# A nanobody against a helix-turn-helix protein from Nostocaceae

The target was a helix-turn-helix type 11 domain-containing protein from Nostocaceae, possibly just one domain of it.

Target sequence: MTQVNCSTEVRERTEIIISSDMISLYEKQFSRQEVAKELNISVRTLTRYLEFAIGLIPDLSVYVDEFGTLNRRRIDSCHVEYLREVTDLLKNFSKERVISILTRKYSPIEND

Starting nanobody: QVQLVESGGGLVQAGGSLRLSCAASGSLVGVFNMGWYRQAPGKERELVAAIRIFNGRTYYADSVKGRFTISRDNAKNTVYLQMNSLKPEDTAVYYCAALNMVDRETYWGQGTQVTVSS

Predicted starting complex, target first:
Amino acid sequence: MTQVNCSTEVRERTEIIISSDMISLYEKQFSRQEVAKELNISVRTLTRYLEFAIGLIPDLSVYVDEFGTLNRRRIDSCHVEYLREVTDLLKNFSKERVISILTRKYSPIEND
Amino acid sequence: QVQLVESGGGLVQAGGSLRLSCAASGSLVGVFNMGWYRQAPGKERELVAAIRIFNGRTYYADSVKGRFTISRDNAKNTVYLQMNSLKPEDTAVYYCAALNMVDRETYWGQGTQVTVSS
């Protein structure tokens, strides 16, 4: 199993160098069915967890439009780890505890 | 529970400008975006503009693009709607809204009337 770095930096805007890292990221995207199978949950459960996590984990904001409706974007492989974390937390803790944990971990520092 | 208080509405002539403010108090945990909806008599409430809390990305309805600008003052938890080149068709009650994805609820202000006379 290969770890994928979703935070590949683009060095210069005007020098579009097609790096192997950029191409690799596009090839490491999964359908929601594939992610649900990997996490051993239903697609319906994955959808609920993704909607829940979007409000708490900023990097997941790419999966929803301005109306709060999930788009059809495939799941980046590094974002699967967020969903695994959410799944594991929700299996072991109450929803309110999970909100507290994730808010503390992912909230911007200028909160308070 | 977030609470929203709008201000800045009023009567203005066509071609004029108004700036709406929406002060948020309480917890923003789970709030994905804040924005402005409007509702004219006999019409459905429609999303006018929204701004994402995490990164400031904005959305505008086609009818207001280029005339309205939404912005946020993070230090004050206040969202603004600058409305320029106002038209009589912009006459409506404007509602501040916060969309919370964790509890799946939209929180609403009390609304502020904007009236554009010709």

The site comprised helical target residues, including E51, F52, I54, G55, L56, P58, S61 and I99, and a loop running from V64 to G68. Numbering is sequential along each chain, with no antibody scheme applied. All structures and effects here were computed, and real binding may differ.

Each step was compared with the working design, the best so far, beginning with the starting nanobody.

## The nanobody loops along target E51 to G68

Step 1 combined G30L in CDR1 with M101L in CDR3 and was predicted to bind far worse. Binder G30 had grazed target G55 and L56, while binder M101 had rested against target E51 and G68. The variant had no reliable pose, so either added bulk or lost flexibility could have been responsible.

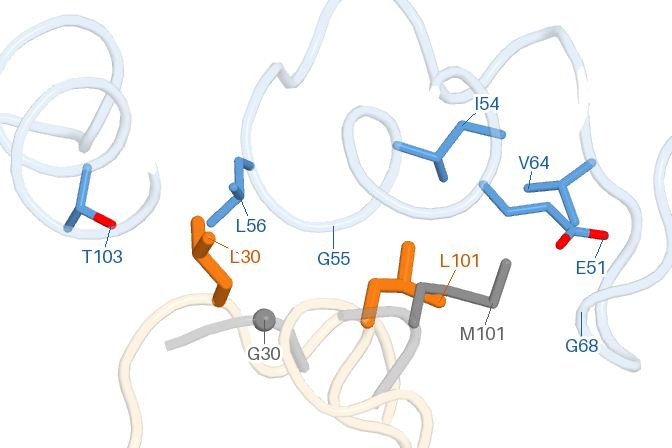
G30L and M101L laid onto the earlier pose near target E51, G55, L56 and G68, with old side chains gray, new ones orange and target residues blue. Only one of the repeated predictions is pictured each time, with dashes for its possible hydrogen bonds; some don't hold up in repeat predictions, and the text doesn't count them.

Step 2 paired R52K in CDR2 with M101L and was computed to be highly unfavorable. Binder R52 had hydrogen-bonded to the backbone of target S61 and V64, a bridge that lysine's single amino group might struggle to make. No dependable pose emerged. M101L had appeared in both steps, but never alone.

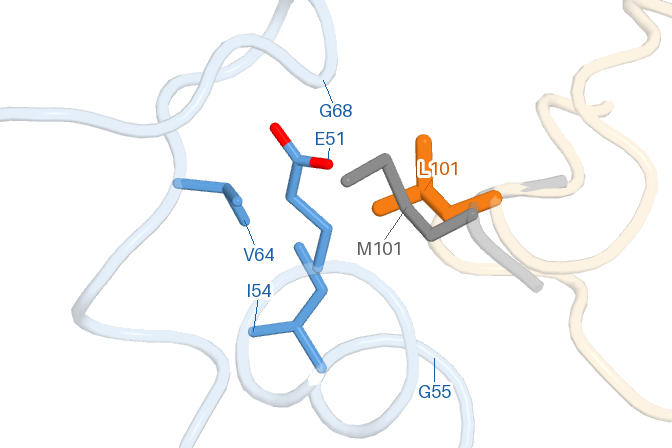
M101L beside target E51, I54, V64 and G68.

In step 3, F32L in CDR1 and R52Y were predicted to boost binding greatly. Binder F32 had packed against target I54, S61 and V64, whereas leucine kept only V64. Binder Y52 replaced arginine's hydrogen bonds with one to the target E66 backbone. Binder L99 gained target F67, and binder V102 lost target G55. The pair may have seated the nanobody better against the target loop, and it entered the working design.

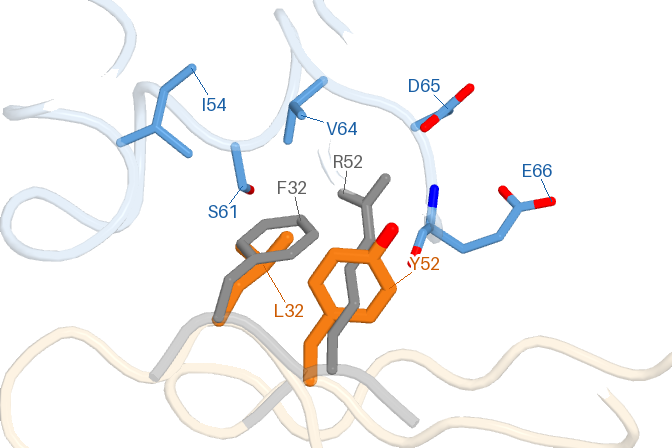
F32L and R52Y with target I54, S61, V64 and E66.

## CDR1 and the CDR2 contacts near target E66

Step 4, L28I with L32Y, was expected to reduce affinity sharply. Binder L28 had only brushed target E110, but binder L32 had packed against target V64. The variant could not be placed with confidence; perhaps a large, hydroxyl-bearing ring fitted poorly beside that valine.

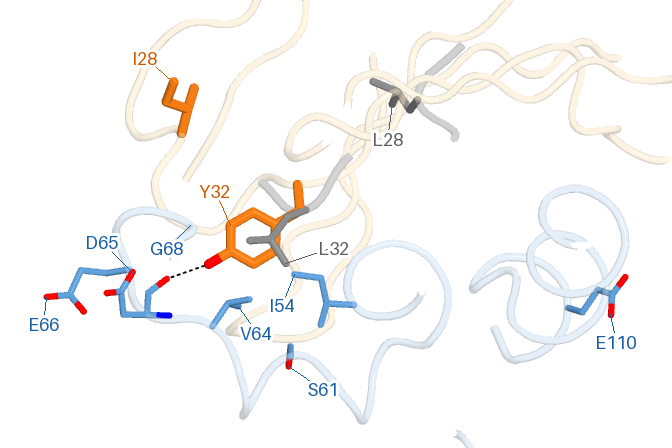
L28I and L32Y with target I54, V64 and E110.

The substitutions of step 5, L28E and Y59F, were predicted to be strongly deleterious. They added a negative charge where the binder had skimmed target E110 and removed the hydroxyl from a CDR2 ring lying against target E66. Charge repulsion was conceivable, but there was no trustworthy pose to support it.

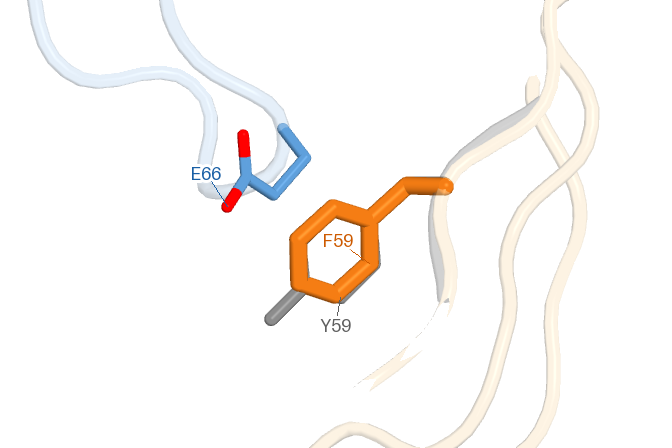
Y59F laid onto the earlier pose beside target E66.

Step 6 introduced Y52R and N55S and was predicted to bind worse. The restored arginine hydrogen-bonded to target S61 and V64 and formed a salt bridge with target E66, replacing tyrosine's backbone bond. Serine gave up binder N55's faint contact with target S61, and binder F54 lost target G55 and L56. The added polar contacts apparently did not make up for what was lost.

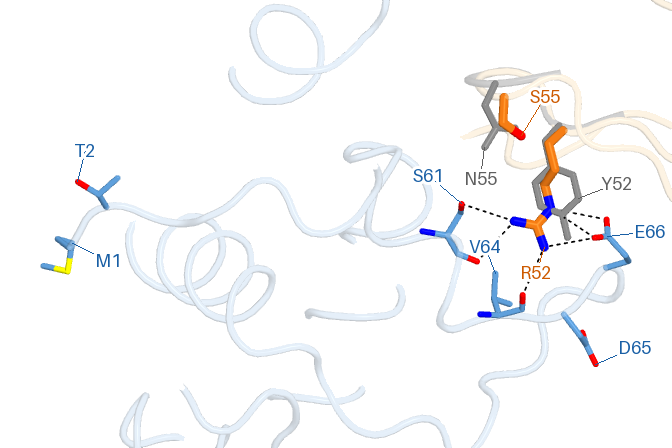
Y52R and N55S near target S61, V64 and E66.

For step 7, L32E with Y59G, the change was computed to be very unfavorable. A carboxylate replaced the leucine against target V64, and glycine removed the side chain against target E66. Both could plausibly have weakened packing, though no convincing pose was found.

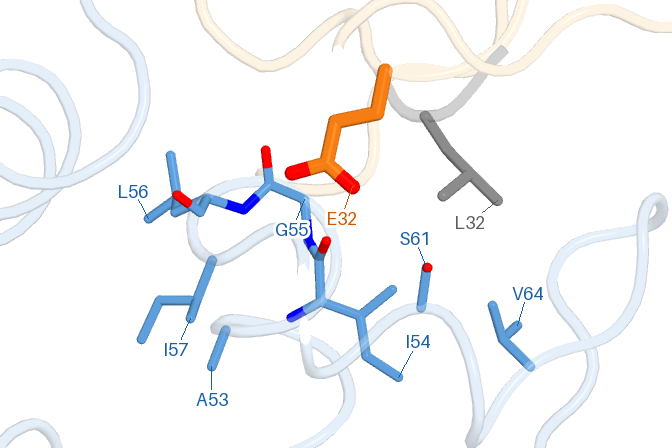
L32E laid onto the earlier pose near target I54, S61 and V64.

L28Q and V29L, in step 8, were predicted to diminish binding severely. Binder L28 had lightly touched target E110, and binder V29 target L56, I99 and T103. The nanobody adopted a different pose in which neither new residue held a contact. Such faint original contacts did little to explain so large an effect.

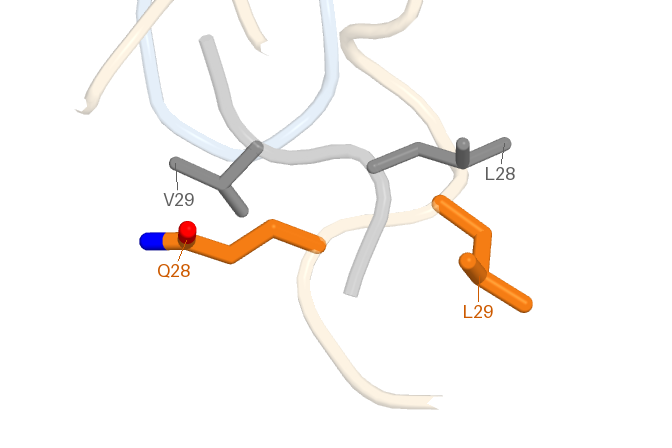
L28Q and V29L with the old binder laid onto the new pose, where no target residue is close enough to be drawn.

## The surface around target I54, P58 and V64

Step 9 brought in L32I and Y59V and was expected to enhance affinity. Binder I32 packed against target I54 as well as V64, and binder V59 kept tyrosine's contact with target E66. Binder M101 gained target V64 and binder V102 regained target G55, although binder F54 lost target L56. Isoleucine's shape may have suited this nonpolar patch, but the credit belonged to the pair, which joined the working design.

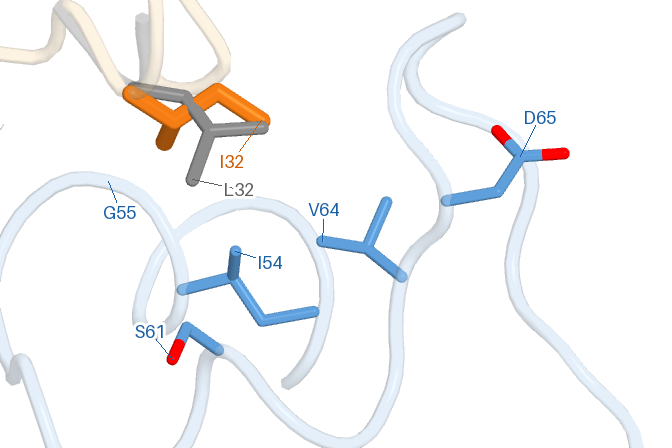
L32I next to target I54 and V64.

With N33R and F54W, step 10 was predicted to bind much worse. Arginine retained binder N33's hydrogen bond to the target E66 backbone, but tryptophan lost binder F54's packing on target G55 and P58. The pose shifted: binder L47 and L99 left target F67, and binder M101 left target V64. New contacts from binder Y52 to the target D65 backbone and from binder L99 to target G68 seemed poor compensation. Either larger side chain might have forced the shift.

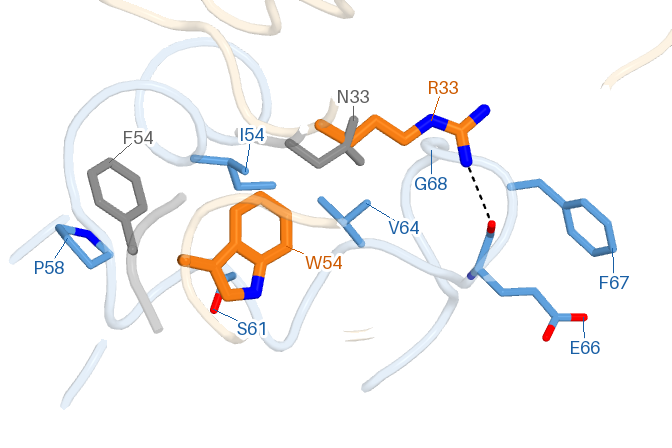
N33R and F54W with target P58, E66 and F67.

Step 11, I32Q plus N33E, was predicted to be highly deleterious. It put a polar amide where binder I32 had packed on target I54 and V64, and an acid where binder N33 had bonded to the backbone of target E66. No reliable pose remained, leaving lost hydrophobic packing and charge repulsion as possible causes.

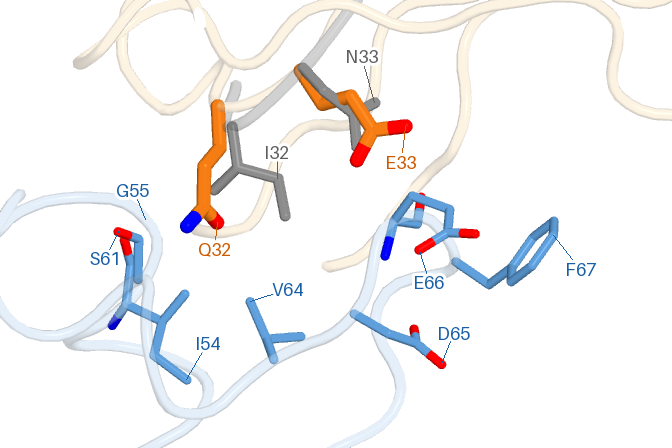
I32Q and N33E laid onto the earlier pose near target I54, V64 and E66.

In step 12, L28I and F54L were computed to be unfavorable. Binder position 28, by then without a stable contact, reached target I109. Binder L54 kept target P58 but traded G55 for P108, and binder N55 gained a hydrogen bond to target S61. The flat phenyl ring may have covered the exposed helix at target G55 in a way these additions could not replace.

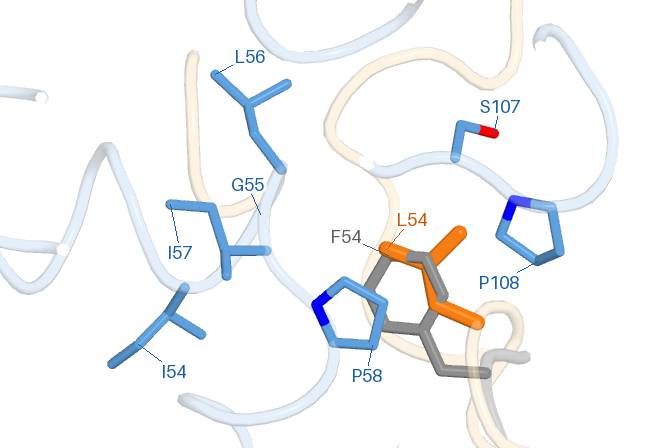
F54L among target G55, P58 and P108.

S27Y and Y52R made up step 13 and were expected to reduce affinity. Binder S27 had made no lasting contact, and tyrosine there only grazed target I99. Binder R52 bonded to the backbone of target S61 and V64, giving up Y52's hydrogen bond and packing with target E66, while binder L99 gained target G68. Together with steps 3 and 6, this suggested a preference for tyrosine at binder position 52, without isolating it.

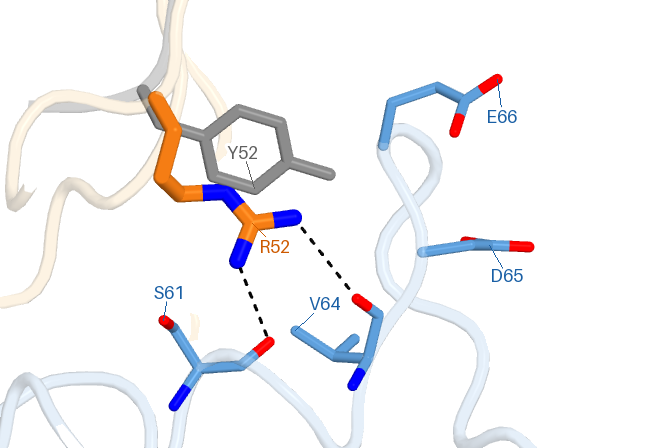
Y52R beside target S61, V64 and E66.

## The target helices under CDR3 and its neighbors

Step 14 combined S27D with V102S and was predicted to diminish binding greatly. Binder S27 had no stable partner, whereas binder V102 had nestled among target F52, G55, L56 and I99. A small polar serine would probably fill that hydrophobic patch badly, though the variant gave no credible pose to inspect.

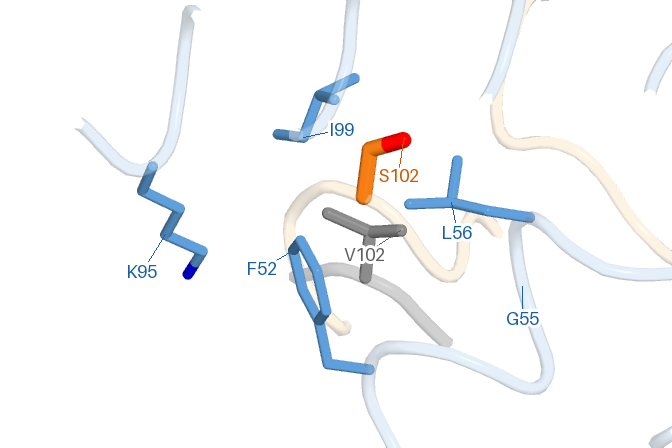
V102S laid onto the earlier pose among target F52, G55, L56 and I99.

L28I with R104H, step 15, was predicted to bind far worse. Binder I28 picked up a glancing contact with target E110. Binder R104's salt bridge to target E51 became simple packing, plausibly because histidine is shorter and mostly uncharged at neutral pH.

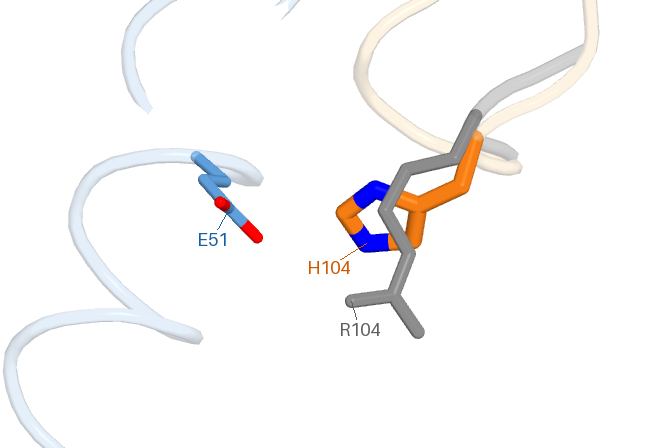
R104H facing target E51.

In step 16, I32V and F54L were computed to be strongly unfavorable. Binder I32 had packed on target I54 and V64, but valine merely brushed I54 and S61. Binder L54 held target P58 and lost G55. The pose moved, separating binder L99 from target F67 and binder V102 from target G55. Two smaller side chains may have left the interface underfilled.

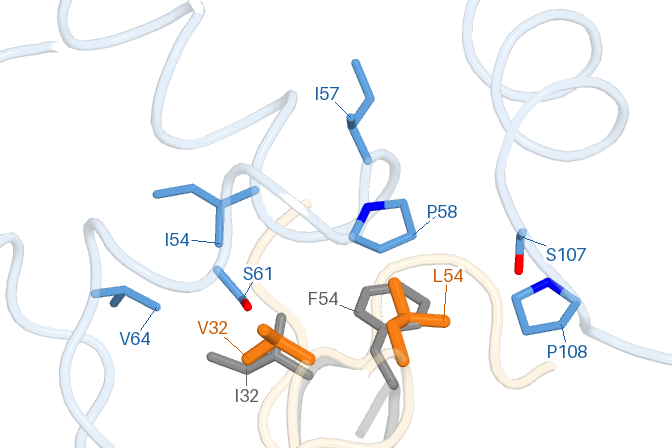
I32V and F54L near target I54, P58, S61 and V64.

## What the target wants from a binder

The best design came from step 9 and carried F32I, R52Y and Y59V relative to the start. It was predicted to bind far better than the starting nanobody, with a confidently modelled interface.

Final nanobody: QVQLVESGGGLVQAGGSLRLSCAASGSLVGVINMGWYRQAPGKERELVAAIYIFNGRTVYADSVKGRFTISRDNAKNTVYLQMNSLKPEDTAVYYCAALNMVDRETYWGQGTQVTVSS

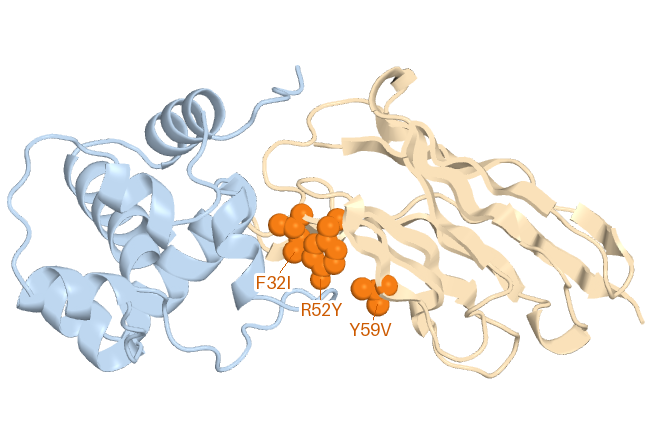
The final complex, with the target pale blue, the binder pale orange and the substituted side chains I32, Y52 and V59 as orange spheres.

The predictions favored a mostly hydrophobic interface with a few polar anchors. On the nonpolar side, they favored a mid-sized aliphatic residue such as binder I32 against target I54 and V64, a phenyl ring at binder 54 over target G55 and P58, and valine at binder 102 among target F52, G55, L56 and I99. Binder M101 spanned target E51, I54, V64 and G68, while binder L47 and L99 lay against target F67.

For the anchors, the predictions favored hydrogen bonds from binder N33 and Y52 to the target E66 backbone and a long, positive side chain, binder R104, opposite target E51. Valine sufficed at binder 59 against target E66.

They disfavored designs with polar, charged, aromatic or undersized residues at binder 32, leucine or tryptophan at 54, serine at 102, histidine at 104, or replacements at 33 and 101. No variant altering binder 27 to 30 was predicted to be beneficial. Because every substitution came with a partner, these preferences for individual positions remained inferences.